User: How can a small binder cover a surface where exposed aromatic rings, prolines and glycines sit beside a cluster of charges? The target is a PadR family transcriptional regulator from Frondihabitans sp. PhB188, and the binder is a 64-residue minibinder with two helices.

Target: MGGFGRGGDRSRRSRARPGNIRLVILALLGEAPSNGYALMKSIAERTDNAWQPSPGSMYPTLSQLVDNDLIHDTKSGGQQTFALTTEGATFEAAHTAEIDDAWNEARANTNPDGDEFLASALKLAGATKQFSFSATPEQRKAGRNKMDEARRALYSILAE

Starting binder: GPSPEEVEAFYERFDAIDDRFRRRIRRARRAGASSEEILALYDQRADAWARLDEAYERFLAENQ

Here is the predicted structure of the unmutated complex.
């Protein structure tokens, strides 16, 4: 007589998507240069504390934005701040709808603190890159098998 | 809850790691470092950030 409460519905929404923190950082830097702590506070304020990203989410994202030349670091009085580049300002202006969606998703999310699943995926990607650089042929075969198992497991979870 | 000053101090520690490795990577690239050497620097930064993030999460849990 069980079966009550099983949902096949995707209404249990995931947390803010990985790209969302990148988009809101760009939007905030479009208003003024800022630093990582101030950016976190602004995200929390704009989302009524529904989203308070950790520095562990913030700094890899900031670093990626610098590496992609969308922002640059500046130093004023010895404090590191970030500001949009010309490319970053162009990107922000071209993605206003996605930025609005990112803010709306964060406000609507009941568990808005970064996407732990994505954090795990990024850690795996880094480990895979390092692994492929150093692994023997036997280790590569074993590593591939583990990755194939993980891929199949994810599909199995989605089918439930 | 956690004090604002302590949270800011963690952010400053993350920022210092970012700044240090950014300078190291730029210097290594100018010196002609190999792809393997550059990837090792990125990995060292990721490890440093991961360890600091673990400390931050423990700090938050202790100050619920």

Reply: It has to bury nonpolar surface while finding partners for the polar groups it covers. All structures and outcomes here are computed from predicted interfaces, not measured. Each design is compared with the incumbent, the best so far, and mutations carry forward only when their design replaces it.

User: What do E8D, D19N, R22I and W49F together do to affinity?

Reply: They sharply reduce predicted affinity, leaving no reliable binding mode. Originally, binder E8 rests on target Y37, binder D19 pairs with target K75, binder R22 touches target V66 and D73, and binder W49 covers target Y59, P60 and S63. No single mutation can be blamed.

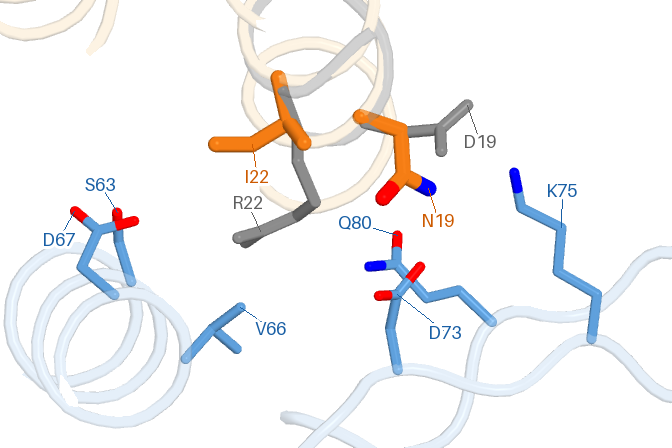
R22I and D19N are overlaid on the earlier pose near target V66, D73 and K75, with old side chains gray, new ones orange and target residues blue. Here and below, any dashes link polar atoms that lie close in one sampled model; the discussion ignores those that don't recur across predictions.

User: Does D53G make the binder bind better?

Reply: No, predicted binding is far worse, with no dependable placement. Binder D53, in helix 2, lies against target G56 and hydrogen-bonds to its backbone. Glycine removes that side chain and may also loosen the helix.

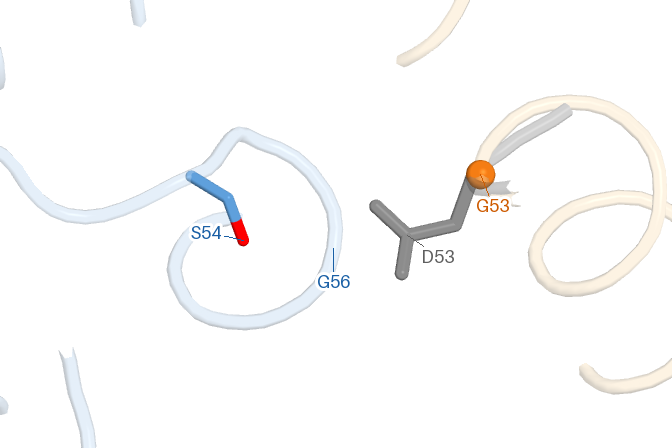
D53G is overlaid on the earlier pose beside target S54 and G56.

User: Explain briefly how R22E changes binding.

Reply: It severely erodes predicted binding, and the pose becomes uncertain. Binder R22, in helix 1, sits against target V66 and D73, so a glutamate there probably meets repulsion from the aspartate.

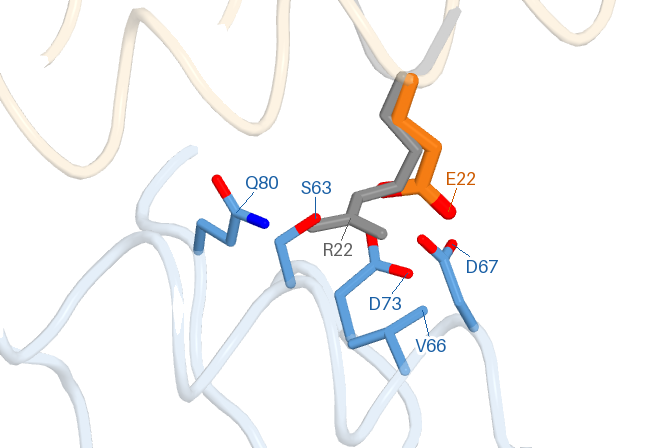
R22E is overlaid on the earlier pose near target V66, D67 and D73.

User: Does R22K do anything to binding at all?

Reply: Yes, it weakens modelled binding. Lysine forms a salt bridge with target D73 but leaves target V66, while target Y59 loses its hydrogen bond with binder D15 and its contact with binder D18. Positive charge alone apparently cannot replace arginine's reach and broad, flat tip.

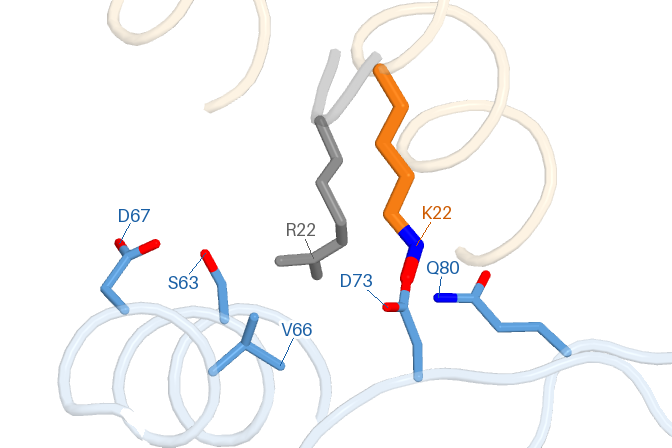
R22K is shown with target S63, V66 and D73.

User: Can Y56F out-bind the incumbent?

Reply: No, it is predicted to fall far short, without a convincing pose. Binder Y56, in helix 2, lies against target S54 and P55. Phenylalanine lacks only the hydroxyl, which has no identified hydrogen bond to the target, so the contacts do not explain this loss.

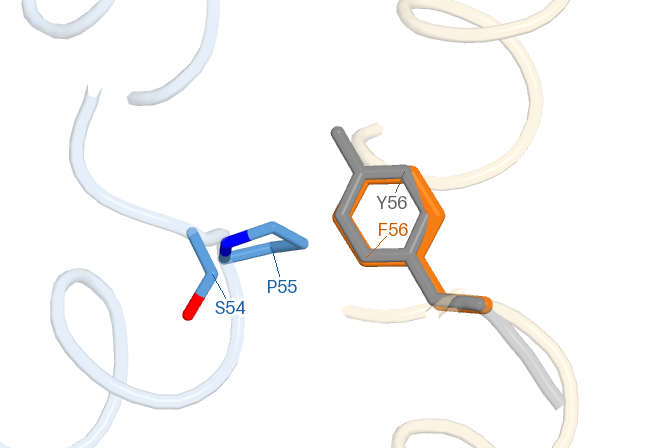
Y56F is overlaid on the earlier pose beside target S54 and P55.

User: Judge Y56V: does binding drop?

Reply: Yes, computed binding drops steeply, and no clear complex emerges. Valine is short, branched near the backbone and poorly suited to helices. It probably cannot reach target S54 and P55 as tyrosine does.

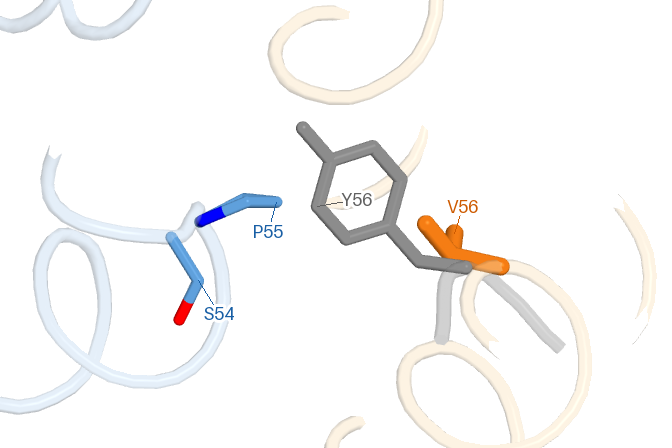
Y56V is superimposed on the earlier pose near target S54 and P55.

User: What does Y56L do to affinity?

Reply: It greatly reduces expected affinity, again leaving the placement unresolved. Leucine suits helices and is hydrophobic, so those properties seem insufficient beside target S54 and P55. The predictions prefer tyrosine to all three substitutes.

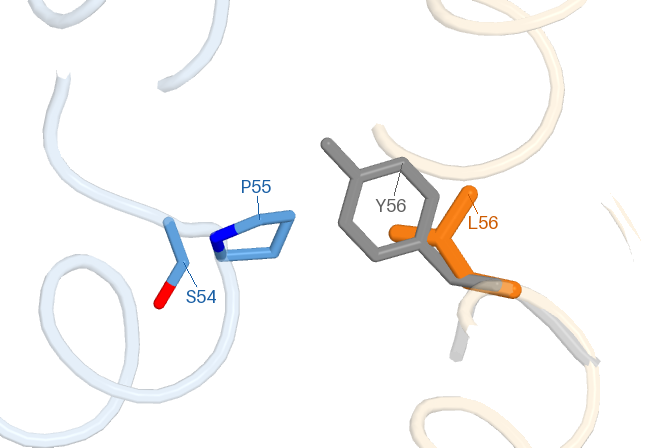
Y56L is shown beside target S54 and P55.

User: Does E8V improve binding?

Reply: No, the design is predicted to bind far worse and has no trustworthy pose. Binder E8, in helix 1, leans on target Y37. Its methylene groups may offer a reach that valine lacks, and valine may also destabilize the helix.

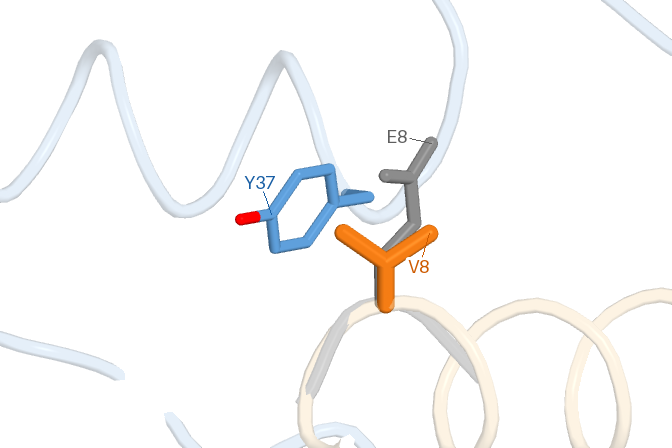
E8V is overlaid on the earlier pose beside target Y37.

User: How does Y11W change binding?

Reply: It boosts predicted binding, and this design becomes the incumbent. Binder Y11, in helix 1, contacts target G36, Y37, M40, P55 and Y59 and hydrogen-bonds to the backbone of target P53. Tryptophan gives up that bond but also reaches target M58 and L62, suggesting that its larger ring fills this mostly nonpolar pocket better.

The binder shifts too. Its D15 and R22 gain hydrogen bonds to target Q80 and S63 respectively, while its R26 loses a salt bridge with target D73.

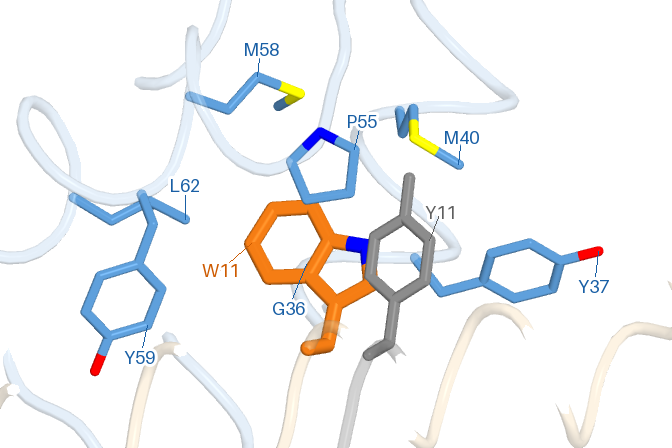
Y11W is shown among target Y37, M40, P55, M58, Y59 and L62.

User: Does D53H have any effect on binding?

Reply: Yes, it greatly weakens modelled binding, and the pose is no longer credible. In the incumbent, binder D53 hydrogen-bonds to target S54 and the backbone of target G56. A histidine ring may be too bulky for so close an approach.

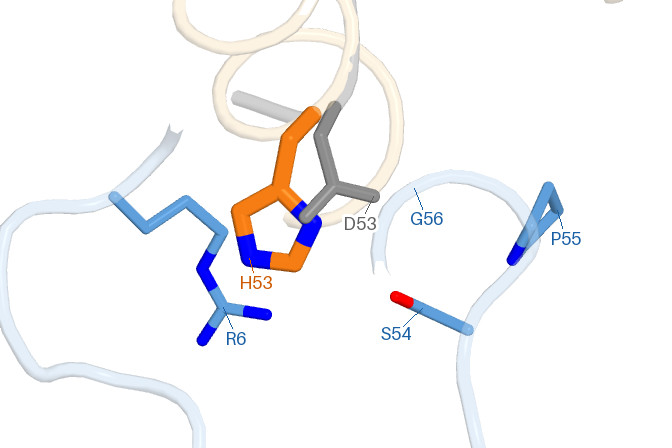
D53H is overlaid on the earlier pose near target S54, P55 and G56.

User: Can W11F out-bind the incumbent?

Reply: No, the prediction is roughly a tie, so tryptophan stays. Phenylalanine keeps target G36, Y37, M40 and P55 but loses target M58, Y59 and L62. The pose shifts and binder R22 regains target V66, which may compensate. Filling the pocket deeply is apparently not the only way to suit it.

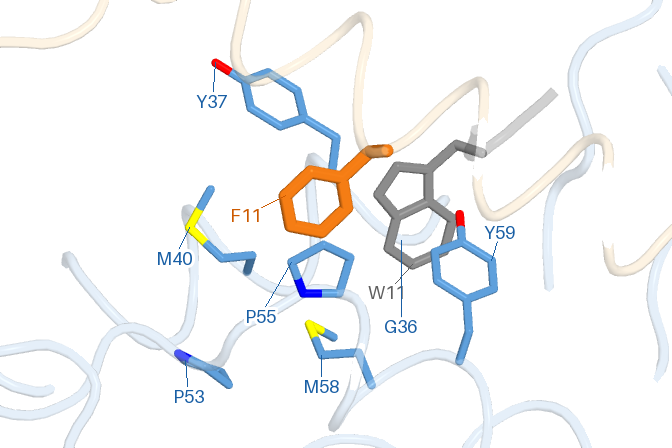
W11F is shown among target Y37, M40, P55, M58 and Y59.

User: Does binding drop with R22Y?

Reply: Yes, predicted binding drops. The incumbent's R22 hydrogen-bonds to target S63 and forms a salt bridge with target D67, whereas tyrosine finds no lasting partner. The binder moves, and its P4 and V7 lose their packing against target Y37. A neutral ring seems a poor match for this acidic patch.

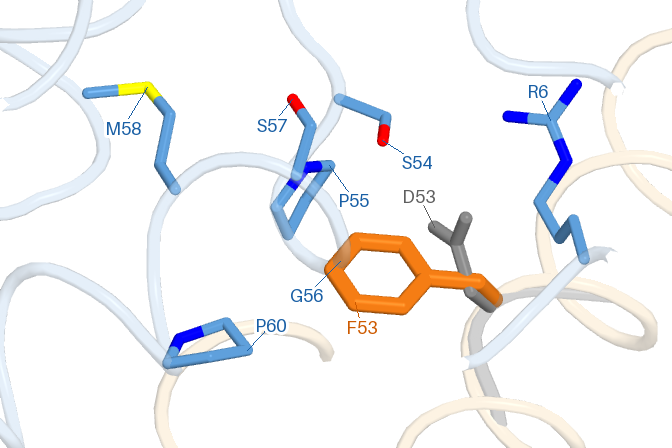
R22Y is shown near target D73 and Q80, with the old binder overlaid on the new pose.

User: What do F14M, A40K, D53N and E57L together do to affinity?

Reply: They reduce computed affinity substantially. Binder M14 keeps phenylalanine's contacts with target P55, G56 and Y59, binder N53 keeps aspartate's hydrogen bonds, and binder position 40 has no steady contact either way. E57L trades a salt bridge with target R13 for a glancing touch on target S54, and binder W49 loses target S63 as the pose shifts. The lost charge pair may matter, but this design does not isolate it.

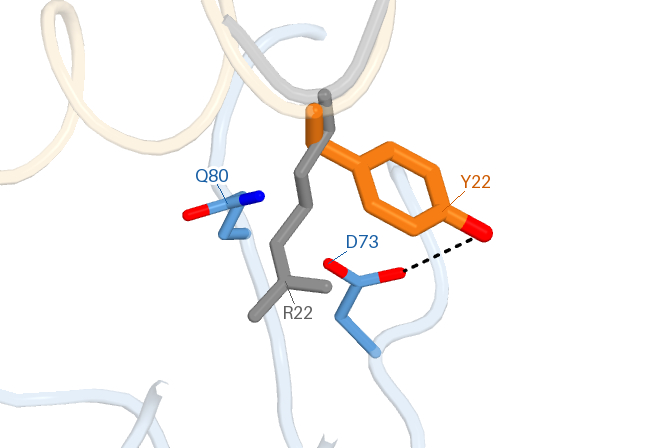

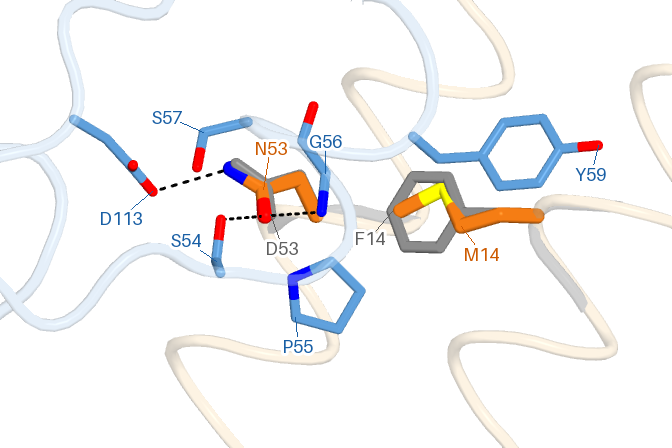

D53N and F14M are shown near target S54, P55, G56 and Y59, with the old binder overlaid on the new pose.

User: Does E57D make it bind better?

Reply: No, it is expected to bind far worse. Aspartate keeps the charge at this helix 2 position but is one methylene shorter, and the salt bridge with target R13 disappears. Reach probably matters in this incumbent, and a hydrogen bond from binder R45 to target S63 in the shifted pose does not make up the loss.

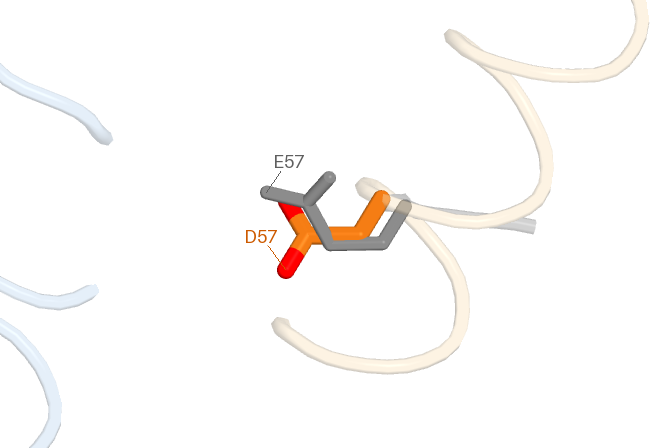
E57D is shown with the old binder overlaid on the new pose and no target residue close enough to draw.

User: How does P2A change binding?

Reply: It boosts predicted binding greatly, so P2A joins Y11W in the incumbent. Neither residue at this position in the binder's N-terminal loop steadily touches the target. The pose shifts, bringing binder W11 against target P53 and S54 and adding a backbone hydrogen bond between binder D15 and target Q80, while some packing on target Y37 and L62 is lost. Removing proline may free the start of the helix, but the contacts do not clearly explain so large a gain.

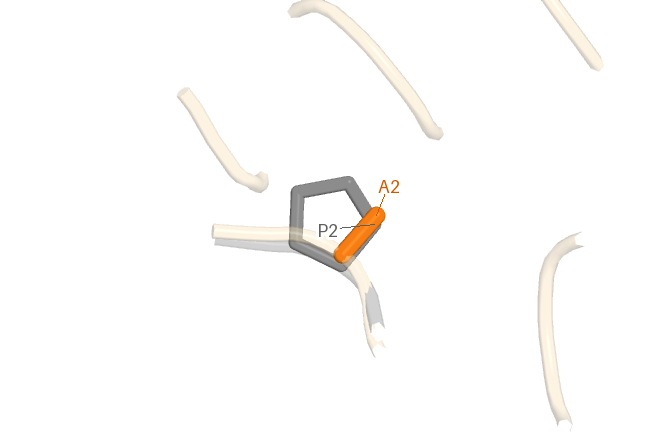
P2A is shown with the old binder overlaid on the new pose and no target residue within drawing range.

User: Do E8R, D18Y, W49Y and D53S together do anything to binding?

Reply: Yes, they strengthen modelled binding, and all four enter the incumbent. Binder D18, in helix 1, contacts only target Y59 and Q80; tyrosine also spreads over target S63, V66, D73 and F82 and hydrogen-bonds to that aspartate. Binder Y49 keeps tryptophan's contacts with target Y59 and P60 and adds a hydrogen bond to target S63. Binder R8 still rests on target Y37, and binder position 53 only grazes target G56 before and after.

Elsewhere, binder R22 gains a salt bridge with target D73, and binder Y42 meets target D67. The broad footprint of binder Y18 is a plausible contributor, but the credit belongs to the set.

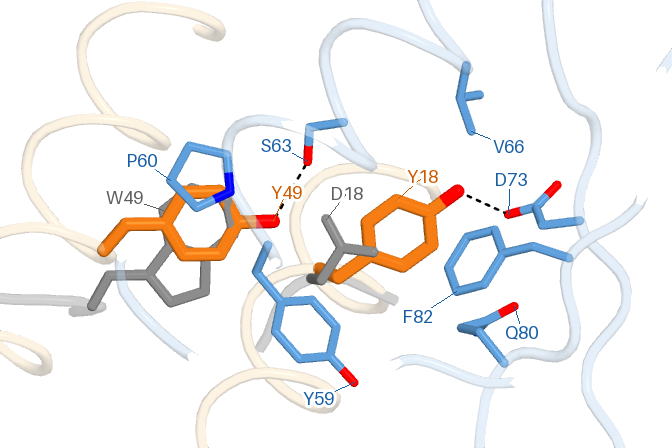
D18Y and W49Y are shown with target Y59, P60, S63, V66, D73, Q80 and F82.

User: Can a design with W11V, F14Y, R23Q and Y49N out-bind the incumbent?

Reply: No, it falls far short in the prediction, with no reliable docking. W11V removes the ring from the pocket around target M40, and Y49N removes the one over target Y59 and P60. F14Y adds a hydroxyl near target G56, while R23Q removes a positive charge near target K75. Lost aromatic packing is a likely cause, though the effects cannot be separated.

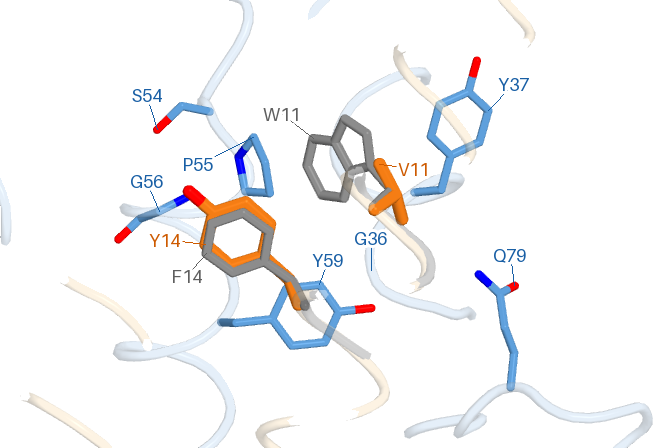
W11V and F14Y are overlaid on the earlier pose near target Y37, P55, G56 and Y59.

User: Judge Y42N: does binding drop?

Reply: No, predicted binding holds about steady, and the incumbent stays. Binder Y42, in helix 2, lies against target D67, which asparagine only brushes, and binder R22 loses target V66. These contacts seem to contribute little here.

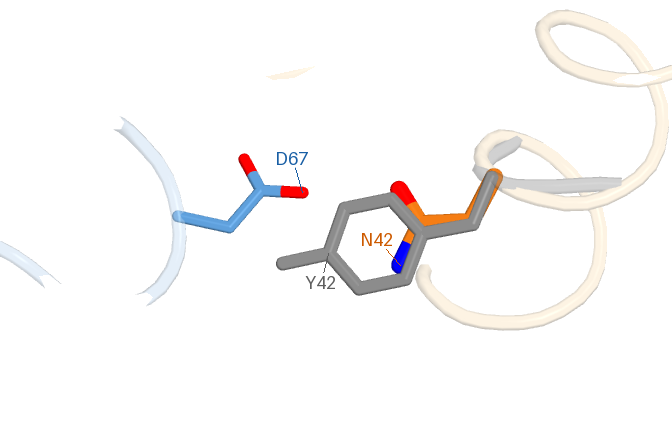
Y42N is shown beside target D67.

User: Which design is best overall?

Reply: The one carrying P2A, E8R, Y11W, D18Y, W49Y and D53S. It has a confidently modelled interface and is predicted to bind far better than the start.

Its sequence: GASPEEVRAFWERFDAIYDRFRRRIRRARRAGASSEEILALYDQRADAYARLSEAYERFLAENQ

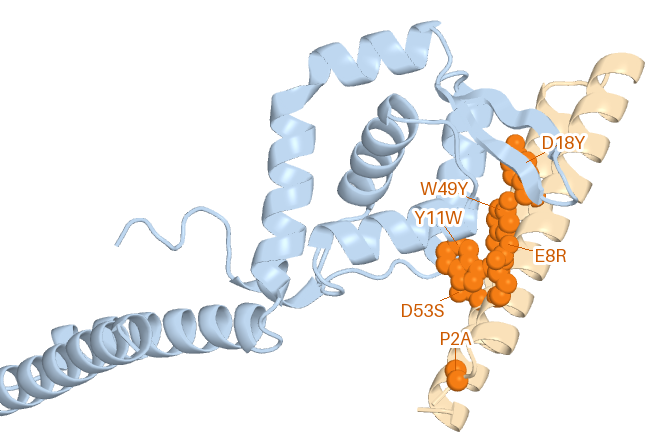
The whole final complex is shown with the target pale blue, the binder pale orange and side chains that differ from the start as orange spheres.

User: What does this target want from a binder?

Reply: The predictions favor an aromatic core: tryptophan or phenylalanine at binder position 11, against target Y37, M40 and P55, and tyrosine at binder position 56, against target P55. Binder F14, Y18 and Y49 surround target Y59, though none is tested alone.

Around that core, they favor long side chains: arginine at binder position 22 near target D67 and D73, glutamate or arginine at binder position 8 against target Y37, and glutamate over aspartate at binder position 57, although its salt bridge is absent from the final interface. Binder D15 hydrogen-bonds to target Y59, and binder D19 and R45 pair with target K75 and D67 respectively. Binder position 53 appears to suit a small polar residue, and alanine is preferred to proline at binder position 2.

They disfavor glycine or bulky rings at binder position 53, valine at 8, and phenylalanine or aliphatic residues at 56. At binder position 22, they argue against lysine, tyrosine and especially a negative charge.